# Side-chain swaps in a minibinder against an HTH asnC-type domain-containing protein

The target was an HTH asnC-type domain-containing protein from the FCB group.

Target sequence: MLDQKDHLLLKLLQDNSRISASEAGKELELSVPAASERIKKLLDGGYIKKFTVQLDSKKLGLDLTAFISVDSASSSHYKDIIVQSKKNNSVLECHSVTGEGSHLMKIRVQNSSKLESLLKEIQGWPGVVRTHTWVVLSTFKESIKLNIEMKD

Starting minibinder sequence: QDIESQVEIVLDVLRRFRGLSDRMSLYFRLPDGSSLSITASEAAALADDDSELADILREFAREHQALQQ

Predicted starting complex, target first:
Amino acid sequence: MLDQKDHLLLKLLQDNSRISASEAGKELELSVPAASERIKKLLDGGYIKKFTVQLDSKKLGLDLTAFISVDSASSSHYKDIIVQSKKNNSVLECHSVTGEGSHLMKIRVQNSSKLESLLKEIQGWPGVVRTHTWVVLSTFKESIKLNIEMKD
Amino acid sequence: QDIESQVEIVLDVLRRFRGLSDRMSLYFRLPDGSSLSITASEAAALADDDSELADILREFAREHQALQQ
């Protein structure tokens, strides 16, 4: 069970994952070993899935972001669609959604040529009947930061 | 973020979309606020009018950019 200092530590790490155990200890009024132990506990407990970096996709030449909705022939193909989405590194997210279509994917590729190739590939996945694409013009907010509230 | 470069990417997607299956659609927002779903056959029918869509998209992009300033 997470205590108040664990919640504060997660908030600090979401703001800056390069914060040192020394800096975290100062913020939480903990010794360096105590802060390090809490980080280890959060990792071992699966509250922190991994340390990674968030990259600027446009600076790296991934200029095209799109959302693709997939219409499936039947629910018997849902596993195949999920498996294929996991294999393709251009697919950043794949969700089973309510409403029209069976799955909604967020994708990021270099350009329109790569989007064309991706659309052809998706159309070949077992059970895919139709796709619907929204090409992103502007992204005003993109965050993986969770609003973590401690229960009373 | 350069919204004009994104408009050019969208126009290039539309041009490439003409060669794709009618089982694929692309969504656009029209100036009257309604949405348009375009299939490959519909995109092919608009091929000679892509300059009109380009103007609509550029005007939409300029309006969005102005609202963000």

All structures and outcomes described here were predicted by computation and have not been verified by measurement.

## 1. Gln6Lys

Where Gln6Lys was made, the binder's predicted affinity slipped. In the starting design, Gln6 of the first helix lay against target Leu137 and hydrogen-bonded to target Lys58 and the backbone of Val136. The variant could not be placed reliably on the target, so its contacts were unknown. Lysine cannot accept a hydrogen bond from Lys58, and the like charges may have clashed in this setting. The starting design remained the incumbent.

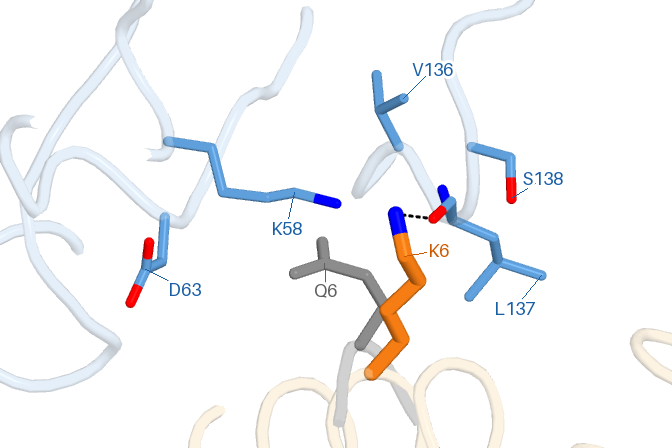
Gln6Lys near target Lys58, Val136, Leu137 and Ser138, with the old side chain in gray, the new one in orange and target residues in blue. Only one of the repeated predictions is pictured each time, with dashes for its possible hydrogen bonds; the text follows the consensus of the predictions, so the two can differ.

## 2. Arg16Asn

In short, Arg16Asn likely weakened binding. Binder Arg16, in the first helix, had formed a salt bridge with target Glu116 and a hydrogen bond with Ser112, while also touching Ser113. The model found no dependable arrangement for the variant. Asparagine is short and neutral, so loss of the charge pair was a plausible cause. The swap was discarded.

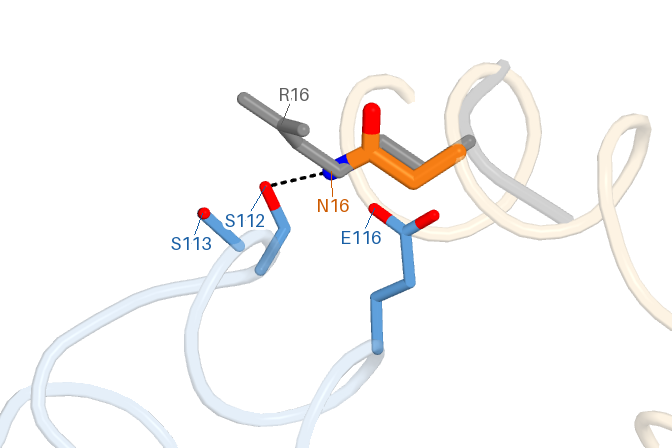
Arg16Asn with target Ser112, Ser113 and Glu116.

## 3. Arg23Ile

The Arg23Ile variant was compared with the incumbent, and its predicted binding was judged worse. Arg23, in the loop before the binder's first strand, had touched target Val129 and Arg130, hydrogen-bonded to the backbone of Val128 and Val129, and paired its own backbone with Thr131. The variant's position on the target was uncertain. A branched, nonpolar side chain may have suited this polar strand edge poorly, and arginine was kept.

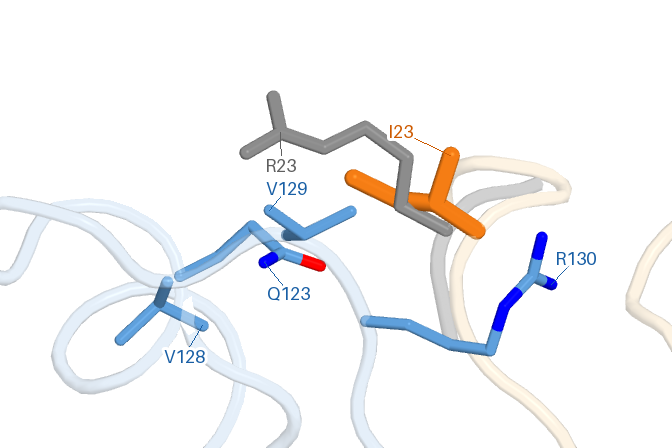
Arg23Ile with target Gln123, Val128, Val129 and Arg130.

## 4. Met24Leu

Met24Leu was flagged for a possible loss of affinity. Met24, in the binder's first strand, had rested against Leu119 and Gln123 of a target helix. No trustworthy complex emerged for the variant. Leucine is also hydrophobic, which suggested a problem of shape, although there were no new contacts with which to check this. Methionine stayed.

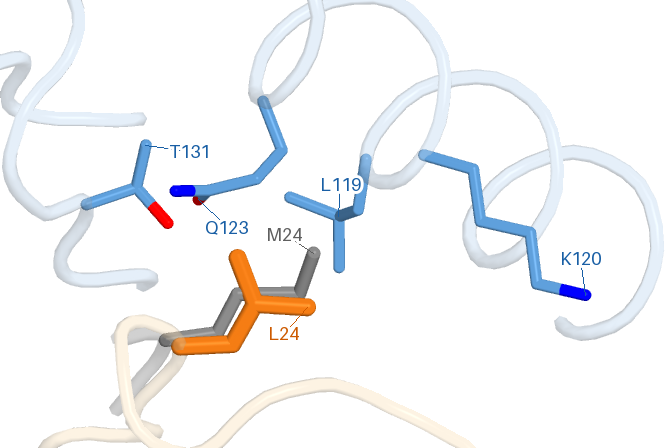
Met24Leu with target Leu119, Lys120, Gln123 and Thr131.

## 5. Arg16Ala

Introducing Arg16Ala was predicted to lower binding to the target. Alanine could supply neither the salt bridge to target Glu116 nor the side-chain hydrogen bond to Ser112, and the variant's placement was again unresolved. Together with the asparagine result, this suggested that binder position 16 needed length, positive charge or both. The incumbent was unchanged.

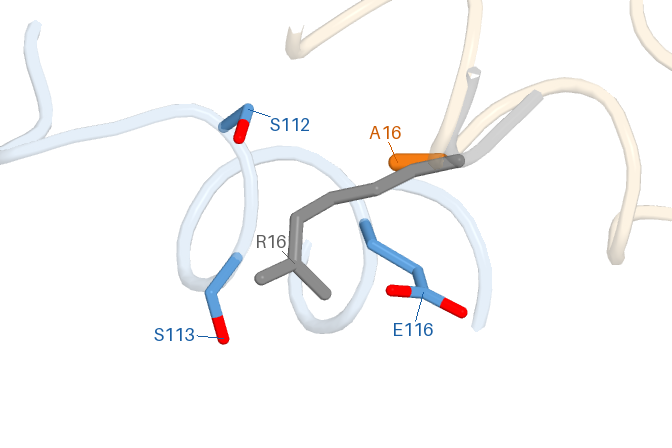
Arg16Ala with target Ser112, Ser113 and Glu116.

## 6. Leu20Asn

With Leu20Asn in place, modelled affinity fell. Leu20, in the loop after the binder's first helix, had lain across target Glu116, Leu119 and Lys120. The variant yielded no reliable bound structure. Leucine can cover both another leucine and the aliphatic stems of charged residues, which a small polar amide would probably do less well. The swap was not retained.

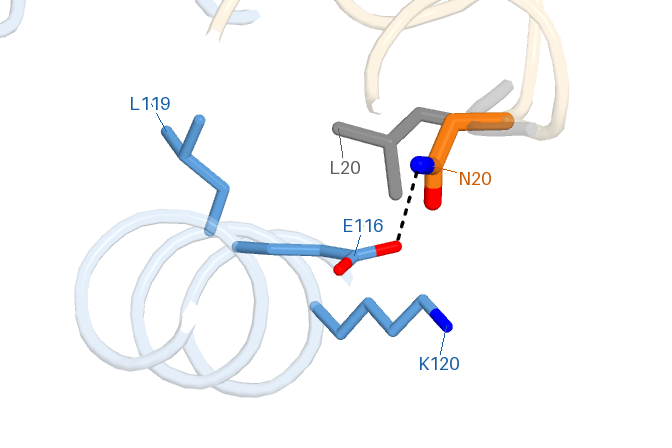
Leu20Asn with target Glu116, Leu119 and Lys120.

## 7. His64Asp

The verdict on His64Asp was likely much better binding. His64, in the binder's third helix, had made no consistent contact with the target. Asp64 hydrogen-bonded to target Ser138 and lay against both it and Phe140. Nearby, binder Ala61 reached target Leu137 and binder Leu67 reached Phe140.

Elsewhere, binder Ile9, Val10 and Leu20 lost touch with target Asp63, Val135 and Leu119, respectively. A short carboxylate is a good acceptor for a serine hydroxyl, and this bond may have anchored the third helix to the target's loop. The variant became the incumbent.

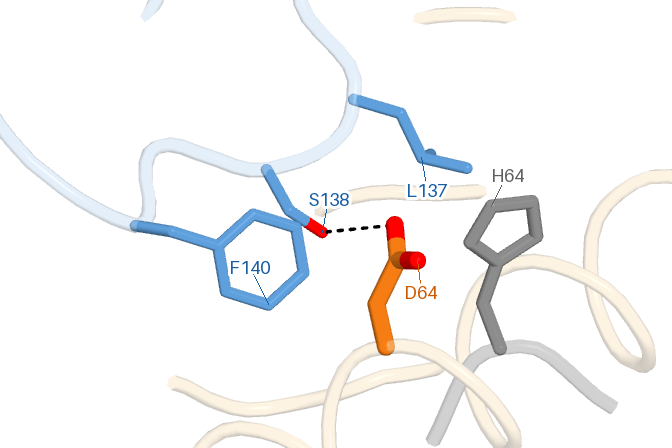
His64Asp with target Leu137, Ser138 and Phe140.

## 8. Arg23Asp

Set against the new incumbent, Arg23Asp was judged about equivalent in predicted binding. Binder position 23 lost its contact with target Gln123 and its hydrogen bonds to the Val128 and Val129 backbone, but kept its backbone pairing with Thr131. Binder Val13 gained target Val135, while binder Phe17 and Leu20 both gained Leu119, with Leu20 leaving Glu116.

The arginine side chain thus appeared dispensable here, or its loss was offset by the new packing. Isoleucine had been tested before His64Asp, so the two results were not directly comparable. Arg23 was kept.

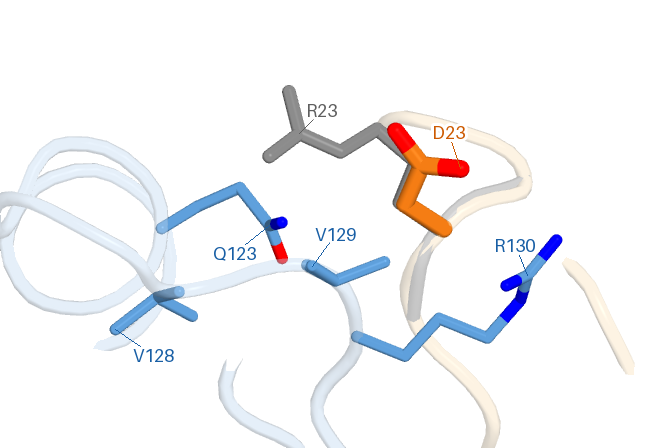
Arg23Asp with target Gln123, Val128, Val129 and Arg130.

## 9. Tyr27Leu

Tyr27Leu was marked as a possible gain in affinity. In the binder's first strand, both the old and new residues lay against target His132 and Trp134 and paired with the backbone of Thr133, so local contacts did not explain the difference. Further away, binder Phe17 and Leu20 came to rest on target Leu119. The smaller side chain may have let the binder settle more closely, though similar packing had appeared with Arg23Asp without a net benefit. The swap joined His64Asp in the incumbent.

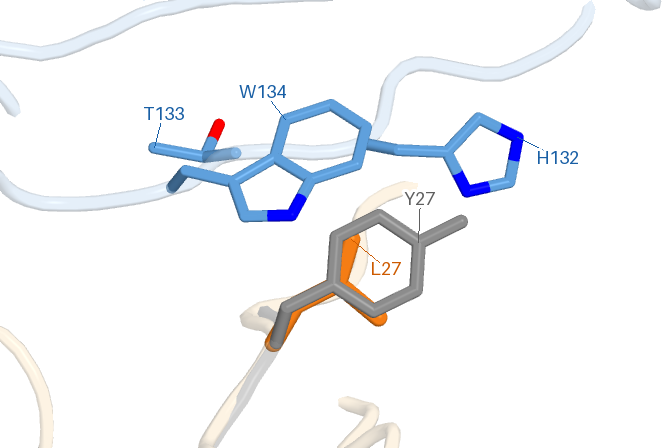
Tyr27Leu with target His132, Thr133 and Trp134.

## 10. Gln6Ile

Introducing Gln6Ile was expected to leave binding essentially intact. In the incumbent, binder Gln6 touched target Leu137 and bonded to the Val136 backbone, but no longer bonded to Lys58. Isoleucine kept the Leu137 contact and gave up the hydrogen bond. Binder Val10 regained target Val135, while binder Ala61 lost Leu137. Nonpolar packing may have made up for the missing bond. The swap was not carried forward.

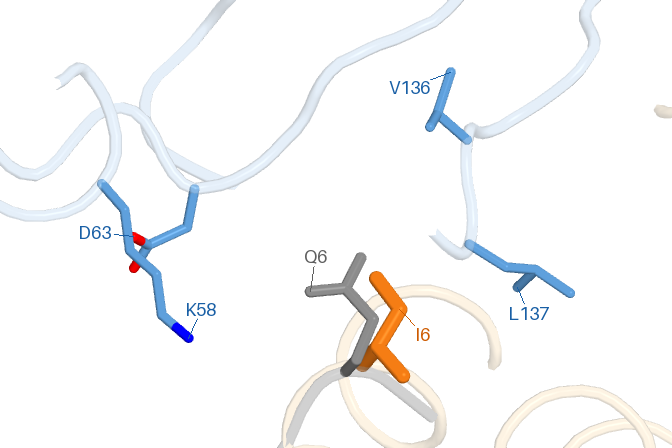
Gln6Ile with target Lys58, Asp63, Val136 and Leu137.

## 11. Gln6Tyr

Where Gln6Tyr was made, computed affinity declined. Binder Tyr6 preserved the glutamine's interactions, and added a hydrogen bond to the backbone of target Leu137 and packing against Val136. These contacts did not account for the outcome. The rigid ring may have been awkward to accommodate, and a richer set of contacts was evidently no guarantee of a better prediction. The incumbent stood.

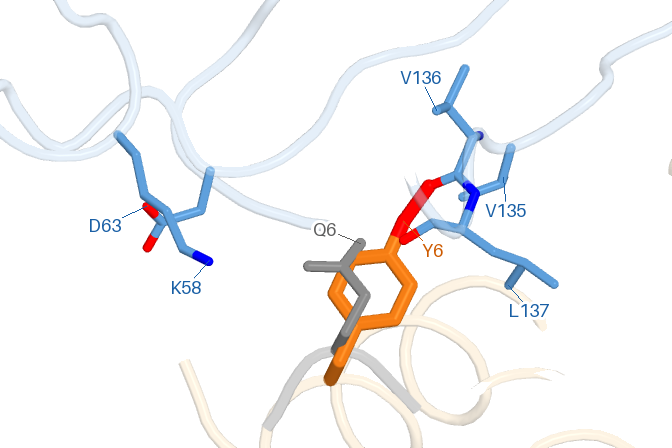
Gln6Tyr with target Lys58, Asp63, Val135, Val136 and Leu137.

## 12. Asp64Tyr

In brief, Asp64Tyr likely made binding far worse. Binder Tyr64 still touched target Phe140 but lost all contact with Ser138, including the hydrogen bond. Binder Ala61 and Leu67 lost target Leu137 and Phe140, respectively, and binder Phe17 lost Leu119. Histidine and tyrosine had both fared much worse than aspartate, suggesting that this site favored a compact acceptor over a ring. Asp64 was retained.

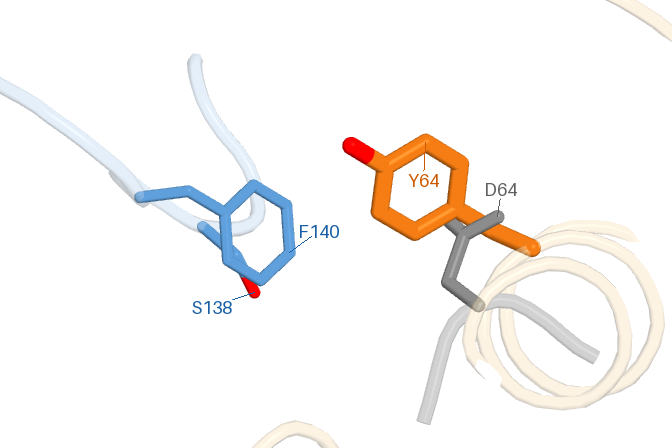
Asp64Tyr with target Ser138 and Phe140, the old binder being laid onto the new pose.

## 13. Leu67Phe

The Leu67Phe variant was weighed against the incumbent, and its modelled binding was judged much the same. Either residue, projecting from the binder's third helix, rested on target Phe140, and no other contacts changed. A hydrophobic side chain seemed sufficient, with no evident reward for pairing two aromatic rings. Leucine stayed.

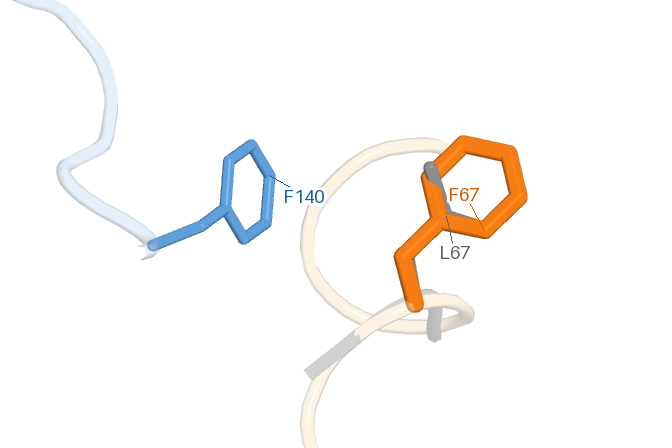
Leu67Phe with target Phe140.

## 14. Gln6Lys

Gln6Lys, now made alongside Tyr27Leu/His64Asp, was flagged for a possible affinity gain. Binder Lys6 kept the contact with target Leu137 and exchanged the hydrogen bond to the Val136 backbone for one to Ser138. Binder Ala61 lost its contact with Leu137.

The same swap had fared worse in the starting design, where glutamine had a bond to target Lys58 to lose. That bond was now absent, and binder Asp64 also engaged Ser138, so its negative charge may have made the area more hospitable to lysine. The contribution of each earlier swap was not isolated. This variant became the incumbent.

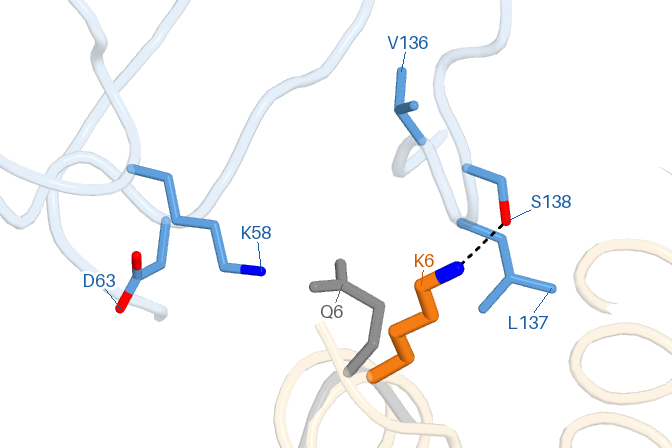
Gln6Lys with target Lys58, Asp63, Val136, Leu137 and Ser138.

## 15. Met24Asn

Introducing Met24Asn was predicted to leave binding about where it was. Binder Asn24 traded methionine's packing on target Leu119 and Gln123 for hydrogen bonds to Gln123 and Thr131. Binder Arg23 gained a bond to the target Val128 backbone, while binder Arg16 lost its bond to Ser112. Polar bonding apparently substituted for packing. Leucine, tried in the starting design, could not have made these side-chain bonds. Met24 was kept.

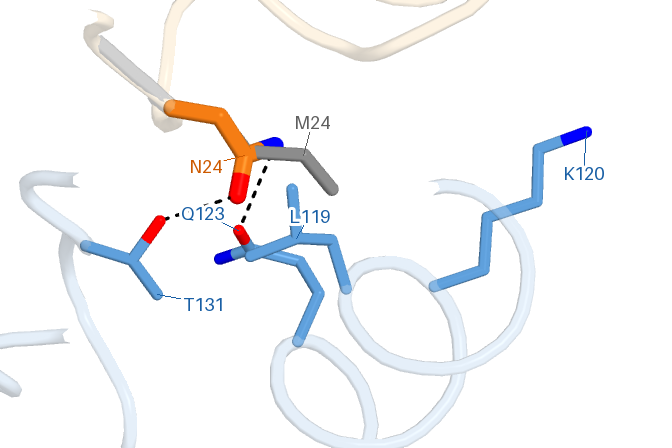
Met24Asn with target Leu119, Lys120, Gln123 and Thr131.

## 16. Arg16Asn

When Arg16Asn was made in this incumbent, predicted affinity dropped. Binder Asn16 still hydrogen-bonded to target Ser112 and touched Glu116, but the salt bridge and the packing on Ser112 and Ser113 were gone. Binder Arg23 picked up a contact with target Val129. Since the Ser112 bond survived, the likelier cause was the loss of arginine's charge and reach, consistent with both earlier swaps here. The variant was set aside.

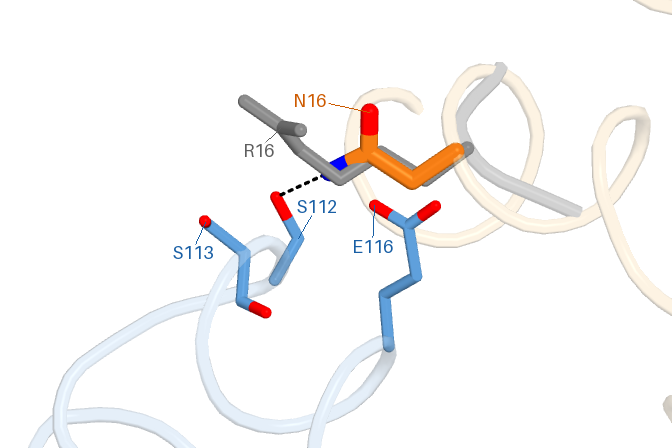
Arg16Asn with target Ser112, Ser113 and Glu116.

## Final design and the target's preferences

The best design carried Gln6Lys/Tyr27Leu/His64Asp. It was predicted to bind far better than the starting design, and its interface was modelled with confidence.

Final minibinder sequence: QDIESKVEIVLDVLRRFRGLSDRMSLLFRLPDGSSLSITASEAAALADDDSELADILREFAREDQALQQ

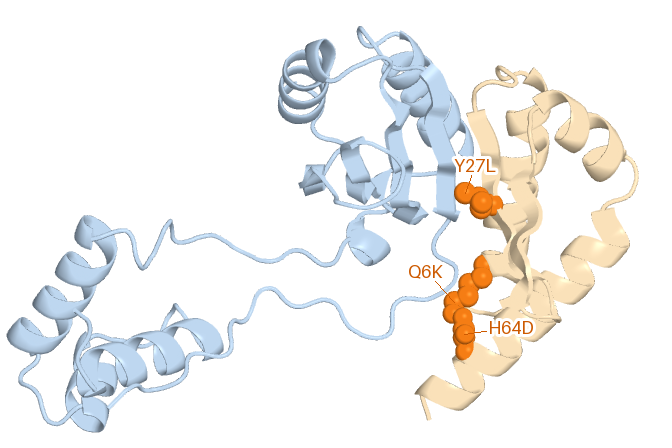
The whole final complex, with the target in pale blue, the binder in pale orange and the side chains that differ from the start as orange spheres.

The predictions favored a binder that engaged three parts of the target. Along the target's strand, binder residues 23, 25 and 27 paired their backbones with Thr131 and Thr133, and leucine was preferred to tyrosine at 27, against His132 and Trp134. On the target's helix, the models favored a long cation, binder Arg16, opposite Glu116, and a hydrophobic residue at binder position 20, against Leu119 and Lys120. Binder Val13 and Phe17 added nonpolar packing there but were not varied.

At the target's loop, the largest predicted gain came from a short acceptor, binder Asp64, facing Ser138. Leucine or phenylalanine served equally at binder position 67, against Phe140. Lysine at binder position 6 also reached Ser138, but was favored only with Leu27 and Asp64 present. In the improved designs, binder positions 23 and 24 tolerated aspartate and asparagine, respectively.

The predictions argued against rings at binder position 64, tyrosine at 6 and short neutral residues at 16. Asparagine at 20, isoleucine at 23 and leucine at 24 were also disfavored, although each was tested only in the starting design.